Client: The target is DNA polymerase/3'-5' exonuclease PolX from Verrucomicrobiota, possibly just one domain: MMEKNDIASVLDEIATFMELTGENPFKIRAYSAGARILENMTEDLGEVIASGKLADIPGLGEALVDKITTLRRDGVLPFHQKLKASIPAGLLEVMQIPGSARRRSARSGRSSPSRISRN

The starting antibody Fv, numbered sequentially along each chain, is: VH: QVQLVESGPEMRKPGESLKISCKTSGYSSDDPWIAWVRQLPGKGLQWMGIIDADDGNIRYHPSVQGHVTMSTDSSLTTAYLQWSSLKASDTGIYYCARPDPGILSGGFLDSWGQGTLVTVSS VL: DIQLTQSPDSLAVSLGERATINCKSSQSLLWRLSQKNYLAWYQHKSGQPPKLLFFWASTRASGVSDRFSGSGSGTDFTLTIDNLQAEDVALYYCQHLSLDYANFGQGTKLEIK

Here is the predicted structure of the unmutated complex.
Amino acid sequence: MMEKNDIASVLDEIATFMELTGENPFKIRAYSAGARILENMTEDLGEVIASGKLADIPGLGEALVDKITTLRRDGVLPFHQKLKASIPAGLLEVMQIPGSARRRSARSGRSSPSRISRN
Amino acid sequence: QVQLVESGPEMRKPGESLKISCKTSGYSSDDPWIAWVRQLPGKGLQWMGIIDADDGNIRYHPSVQGHVTMSTDSSLTTAYLQWSSLKASDTGIYYCARPDPGILSGGFLDSWGQGTLVTVSS
Amino acid sequence: DIQLTQSPDSLAVSLGERATINCKSSQSLLWRLSQKNYLAWYQHKSGQPPKLLFFWASTRASGVSDRFSGSGSGTDFTLTIDNLQAEDVALYYCQHLSLDYANFGQGTKLEIK
Repeated sequence: MMEKNDIASVLDEIATFMELTGENPFKIRAYSAGARILENMTEDLGEVIASGKLADIPGLGEALVDKITTLRRDGVLPFHQKLKASIPAGLLEVMQIPGSARRRSARSGRSSPSRISRN
Repeated sequence: QVQLVESGPEMRKPGESLKISCKTSGYSSDDPWIAWVRQLPGKGLQWMGIIDADDGNIRYHPSVQGHVTMSTDSSLTTAYLQWSSLKASDTGIYYCARPDPGILSGGFLDSWGQGTLVTVSS
Repeated sequence: DIQLTQSPDSLAVSLGERATINCKSSQSLLWRLSQKNYLAWYQHKSGQPPKLLFFWASTRASGVSDRFSGSGSGTDFTLTIDNLQAEDVALYYCQHLSLDYANFGQGTKLEIK
């Protein structure tokens, strides 16, 4: 089972890939906000999912609830894998260079939606 | 091809309620975002807001926040724009629009309904 | 808040000539990671819904004549119509998208001189 902060990191990575590909900003915001909700959640995620209350949390729509539940259960999300595969390998390499390292696997503690920024 | 079909013209008096609709036809929405854009008499286009028909996430333009309500039906094929109390200044043409689900265009509005004329006068 | 100001408010251009419409944003529309400007152009003819001309400032939408071009970056954007035709008479709008909402410019009316 994937831990809450690792799920949040996956949601942030999805938002970053969506930004890289020029996705709809409102969709990008939904994923980054979802990551912040998970990071700030004080309740145990496994218990919230088991009780069916994840959908009751403001800011988490049904699509995000399903993705969070899948990540918790399976540790992998086909949507995320497909999206990652669509990113040119050179861009993934650049993202890991200092100064462009807005995304790190296993990183936690990034709490601000302002990580996804407009210039 | 995806088509957006809006409900017909409406005439109302100030203070009355109204709900207009925008139905997707042609095929199921792959990207269920529907925007509403209006043109008031003598004015340009005004973006009013956008709704994700799948999960109901909504962003209103500040200028219409609290005055209109956006919603969708349970089948996710119809979006609605609703007023609880119309004003004469609401008179105008109301378009629904969406990004093309087959082309990543950054959320810009590729497909448009034909427009609904709303007339509010005493 | 991001405001878009178009110039001119209206213009008249002779058939076959070039029309130039400018759009200035109060803030940069360039997104750092994508290197894309979240700016679009629309054509709006009376009695018809608006038609998307360009997105990401300079990417042509389907079915748009190659006489049209979009350019610019950051805060300053231009729509250019070469070899002007009678069918190009319309209102033209720029539009931004942000994380919170969108705005249109005030519009530019294009007429044949």

Consultant: All structures and binding outcomes here are computational estimates, and none has been measured.

Client: Would a light Arg32→Ser variant beat the starting design at binding?

Consultant: Probably not; they are predicted to be even. This CDR-L1 arginine sits near the target's Arg102, and serine removes that like-charge pairing without making a steady contact. The pose also shifts, costing heavy Gly106 its backbone hydrogen bond with target Gly22, and light Leu33 its packing on Arg102. Gain and loss may cancel. The starting design remains our template, the best so far.

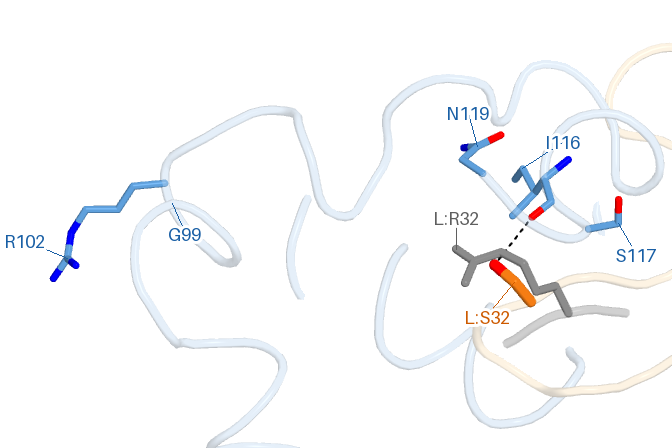
Light Arg32→Ser near target Arg102, with the old side chain gray, the new one orange and target residues blue. The close-ups each come from a single predicted structure, whose polar contacts are dashed; only those that persist from model to model count as bonds in the text.

Client: How does light Ser34→Ala alter the interaction?

Consultant: It is predicted to weaken greatly. Ser34, in CDR-L1, rests against the target's helical Leu20, and with alanine no reliable binding arrangement emerges. The missing hydroxyl may matter, though that contact alone doesn't explain such a drop.

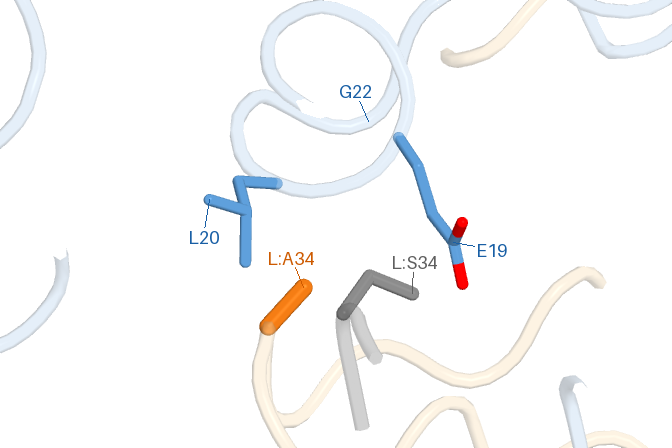
Light Ser34→Ala beside target Glu19, Leu20 and Gly22.

Client: Does light Ser98→Asn push affinity up or down?

Consultant: Up, by prediction. In CDR-L3, serine only grazes target Pro25 and Phe26, and asparagine does likewise, also brushing Ser111. The benefit may be indirect: the pose moves, and heavy Asp54 now packs against target Glu62 and hydrogen-bonds to its backbone, although light Leu33 leaves Arg102. Asn98 joins the template.

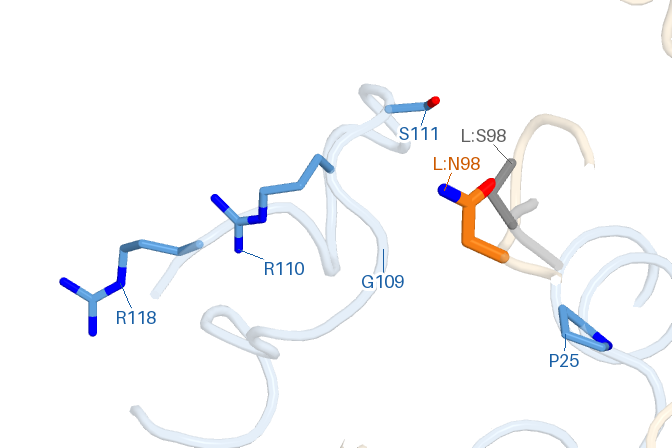
Light Ser98→Asn with target Pro25, Arg110 and Ser111.

Client: Assuming light Asn98→Tyr were built, would it outdo the new template?

Consultant: Probably not; it is expected to fall far short. Asparagine's glancing contacts give way to a complex that cannot be placed with confidence. A large aromatic ring may not fit where the smaller serine and asparagine do.

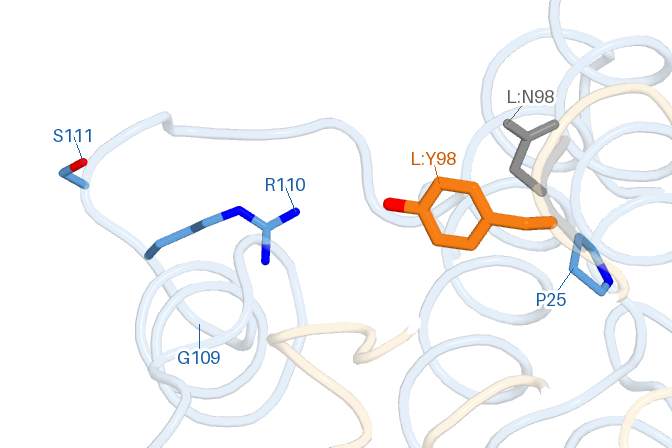
Light Asn98→Tyr with target Pro25, Arg110 and Ser111.

Client: What does light Leu97→Tyr do to the interaction?

Consultant: It sharply diminishes the predicted interaction. Leu97, also in CDR-L3, packs against target Pro25 and Phe26, a nonpolar patch well suited to leucine. Tyrosine yields no dependable pose, perhaps because its rigid ring is too bulky there.

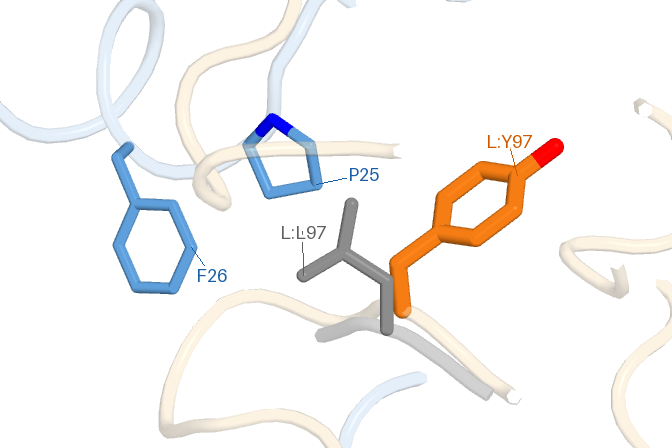
Light Leu97→Tyr, laid onto the earlier design's pose, beside target Pro25 and Phe26.

Client: What is your opinion of heavy Gly107→Asn: affinity up or down?

Consultant: Far down, in the predictions. This CDR-H3 glycine just skims target Asn24, and the variant has no convincing docked position. Glycine takes little room and allows unusual backbone bends; the loop may need either property.

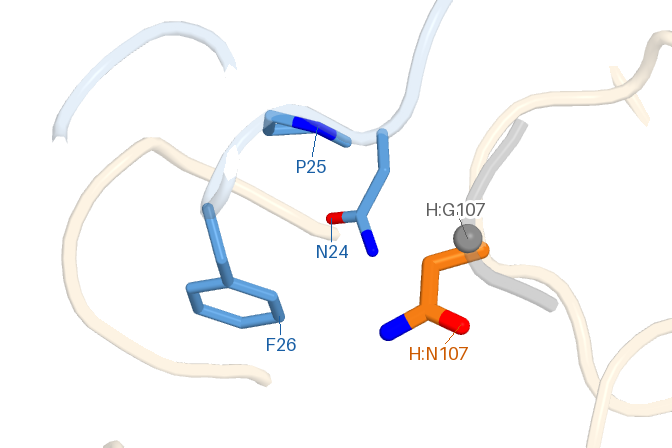
Heavy Gly107→Asn near target Asn24, Pro25 and Phe26.

Client: Would light Ser34→Thr bind better than the template?

Consultant: Probably not; the forecast is much worse. Serine's fit against target Leu20 again gives way to an uncertain pose. Threonine keeps a hydroxyl, so that group alone is not enough. Taken with alanine, this suggests the site needs both serine's polarity and its small, unbranched shape.

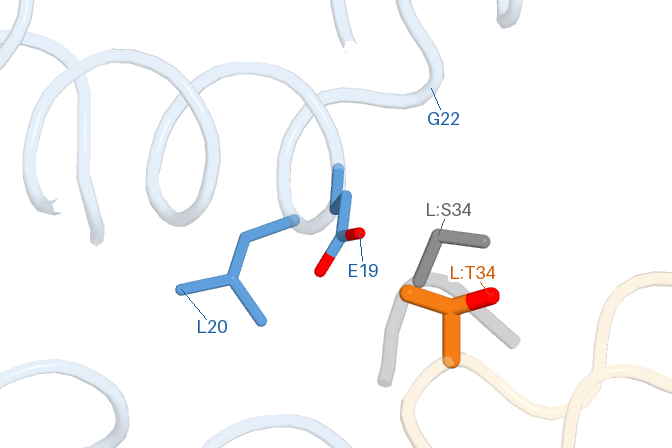
Light Ser34→Thr beside target Glu19, Leu20 and Gly22.

Client: State how light Trp56→Tyr changes the interaction.

Consultant: Its predicted strength is essentially unaltered. The CDR-L2 tryptophan lies against target Gly22, which the smaller ring hardly reaches. As the pose shifts, heavy Asp54 loses its contacts with target Glu62, including an unfavorable pairing of negative charges. Meanwhile heavy Trp33 meets target Asn24, and heavy Asp55 packs on target Ala63 and hydrogen-bonds to its backbone. These exchanges seem to balance, and the template keeps tryptophan.

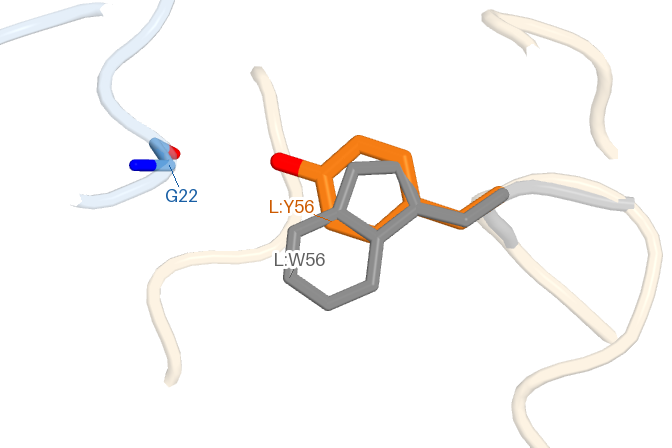
Light Trp56→Tyr beside target Gly22, with the old binder laid onto the new pose.

Client: Which way does light Leu99→Met move affinity?

Consultant: Upward, as modelled. This CDR-L3 leucine packs on target Pro25 and Ile116 and makes a backbone hydrogen bond to Arg29. Methionine keeps Pro25, gives up Ile116 and that bond, and packs against Ile28 and Arg29. Its longer, flexible nonpolar chain plausibly fits this helix surface better. The replacement is carried forward.

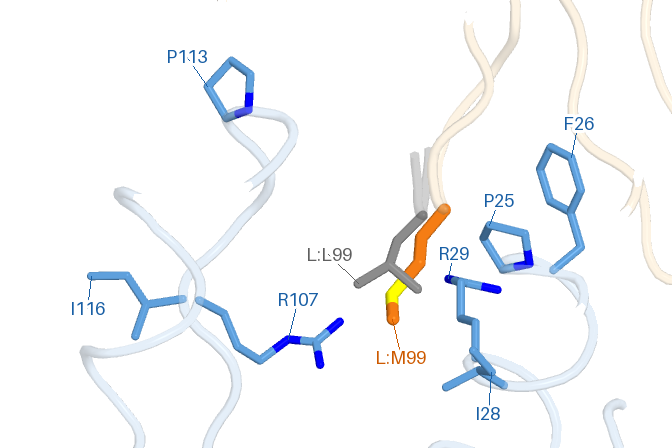
Light Leu99→Met among target Pro25, Ile28, Arg29 and Ile116.

Client: If light Ser28→Gln were made, would it beat that template?

Consultant: Probably not; the predictions put them level. Ser28, in CDR-L1, only brushes target Ser111 and Ser112, and glutamine finds no lasting partner, so the position appears peripheral. Heavy Gly106 loses its backbone bond with target Gly22, at no evident cost. Serine stays.

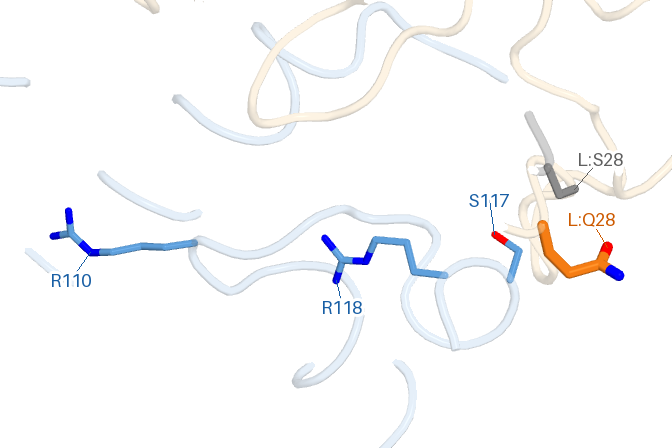
Light Ser28→Gln with target Arg110, Ser117 and Arg118.

Client: How does light Leu97→Phe affect the interaction?

Consultant: The computed interaction is much weaker. Phenylalanine touches target Pro25 and Phe26 just as leucine does, so the contacts don't explain it. Since both aromatic replacements fare badly, I suspect ring bulk or shape more than tyrosine's hydroxyl.

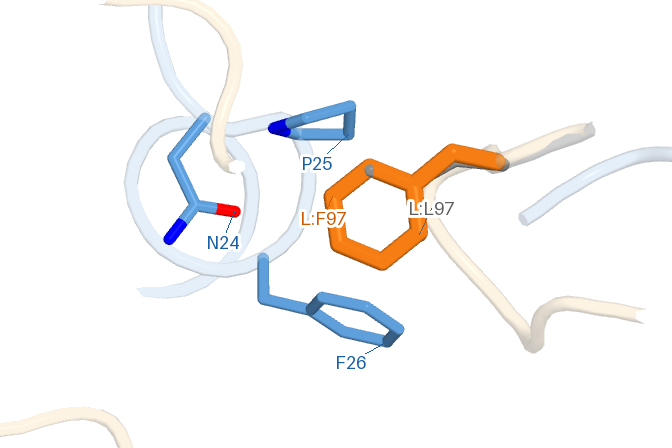
Light Leu97→Phe beside target Asn24, Pro25 and Phe26.

Client: Does heavy Asp55→His raise or lower affinity?

Consultant: It raises the expected affinity. The CDR-H2 aspartate lies against target Gly61; in a shifted pose, histidine packs on target Tyr31 and Ala63 instead. Its ring probably suits those aromatic and nonpolar surfaces, and removing a negative charge near target Glu62 may help. His55 enters the template.

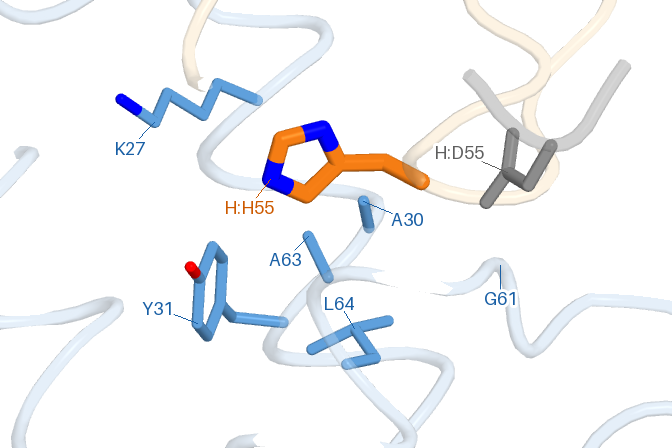
Heavy Asp55→His near target Tyr31, Gly61 and Ala63, with the old binder laid onto the new pose.

Client: Would a light Asp100→Glu variant come out ahead in binding?

Consultant: Probably not; a tie is predicted. Asp100, in CDR-L3, forms a salt bridge with target Arg29, whereas the longer glutamate only grazes Arg29 and Phe26. The bridge may contribute little, or a nearby negative charge may suffice. Aspartate is retained.

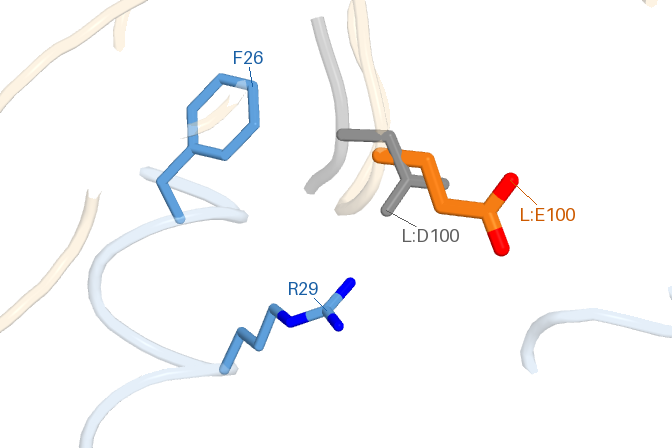
Light Asp100→Glu beside target Phe26 and Arg29.

Client: How is the interaction altered by light Tyr38→Asn?

Consultant: It is diminished in the prediction. This CDR-L1 tyrosine hydrogen-bonds to the backbone of target Gly22 and Glu23 and packs on Gly22 and Pro25. Asparagine keeps only a faint touch on Pro25. Though polar, it seems too short to reach that backbone, and it has no ring for packing.

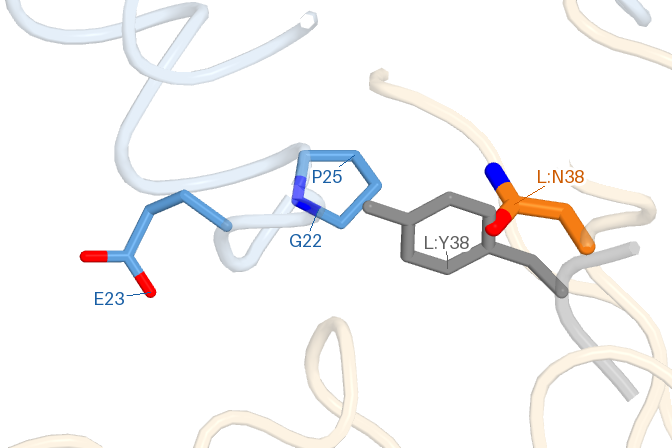
Light Tyr38→Asn beside target Gly22, Glu23 and Pro25.

Client: And heavy Leu104→Ser: affinity up or down?

Consultant: Neither, the predictions suggest. The CDR-H3 leucine rests on target Thr21 and Glu23, while serine has no stable contact. Nonpolar packing against such polar residues may be worth little. The template keeps leucine.

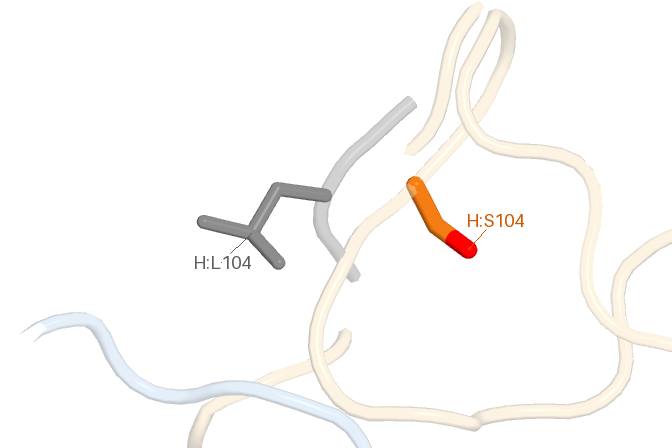
Heavy Leu104→Ser, with the old binder laid onto the new pose and no target residue close enough to draw.

Client: Which design is best overall?

Consultant: The one combining light Ser98→Asn, light Leu99→Met and heavy Asp55→His. It is predicted to bind far better than the start, with moderate confidence in its interface. Its sequence is: VH: QVQLVESGPEMRKPGESLKISCKTSGYSSDDPWIAWVRQLPGKGLQWMGIIDADHGNIRYHPSVQGHVTMSTDSSLTTAYLQWSSLKASDTGIYYCARPDPGILSGGFLDSWGQGTLVTVSS VL: DIQLTQSPDSLAVSLGERATINCKSSQSLLWRLSQKNYLAWYQHKSGQPPKLLFFWASTRASGVSDRFSGSGSGTDFTLTIDNLQAEDVALYYCQHLNMDYANFGQGTKLEIK

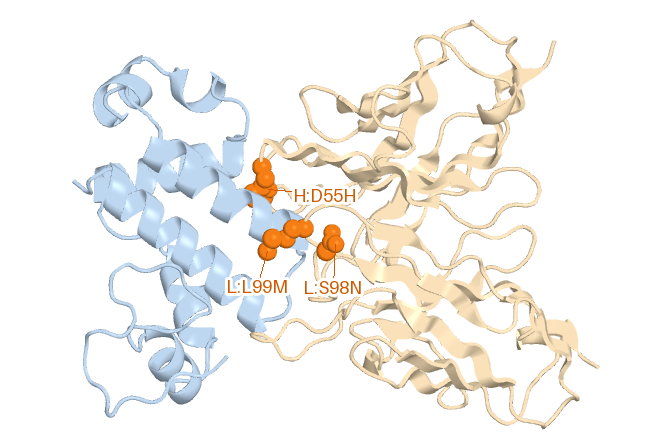
The final complex, with the target pale blue, the binder pale orange and side chains that differ from the start as orange spheres.

Client: What does this target want from a binder?

Consultant: The predictions favor close coverage of the target from Glu19 to Arg29. Light Leu97 fits its Pro25 and Phe26, with heavy Trp33, Trp47 and Ile50 also packing on Phe26, though no candidate tests those heavy positions. Light 99 favors flexible, nonpolar methionine against target Ile28 and Arg29. Light 38 favors tyrosine, whose ring packs while its hydroxyl can reach the target's loop backbone. Heavy 55 does better with histidine against target Tyr31 and Ala63, and light 98 with a modest polar asparagine.

They also favor keeping serine at light 34 and glycine at heavy 107, and avoiding aromatic rings at light 97, tyrosine at light 98 and shortening light 38. Light 28, 32, 56 and 100 and heavy 104 tolerate the replacements tried, without predicted gain.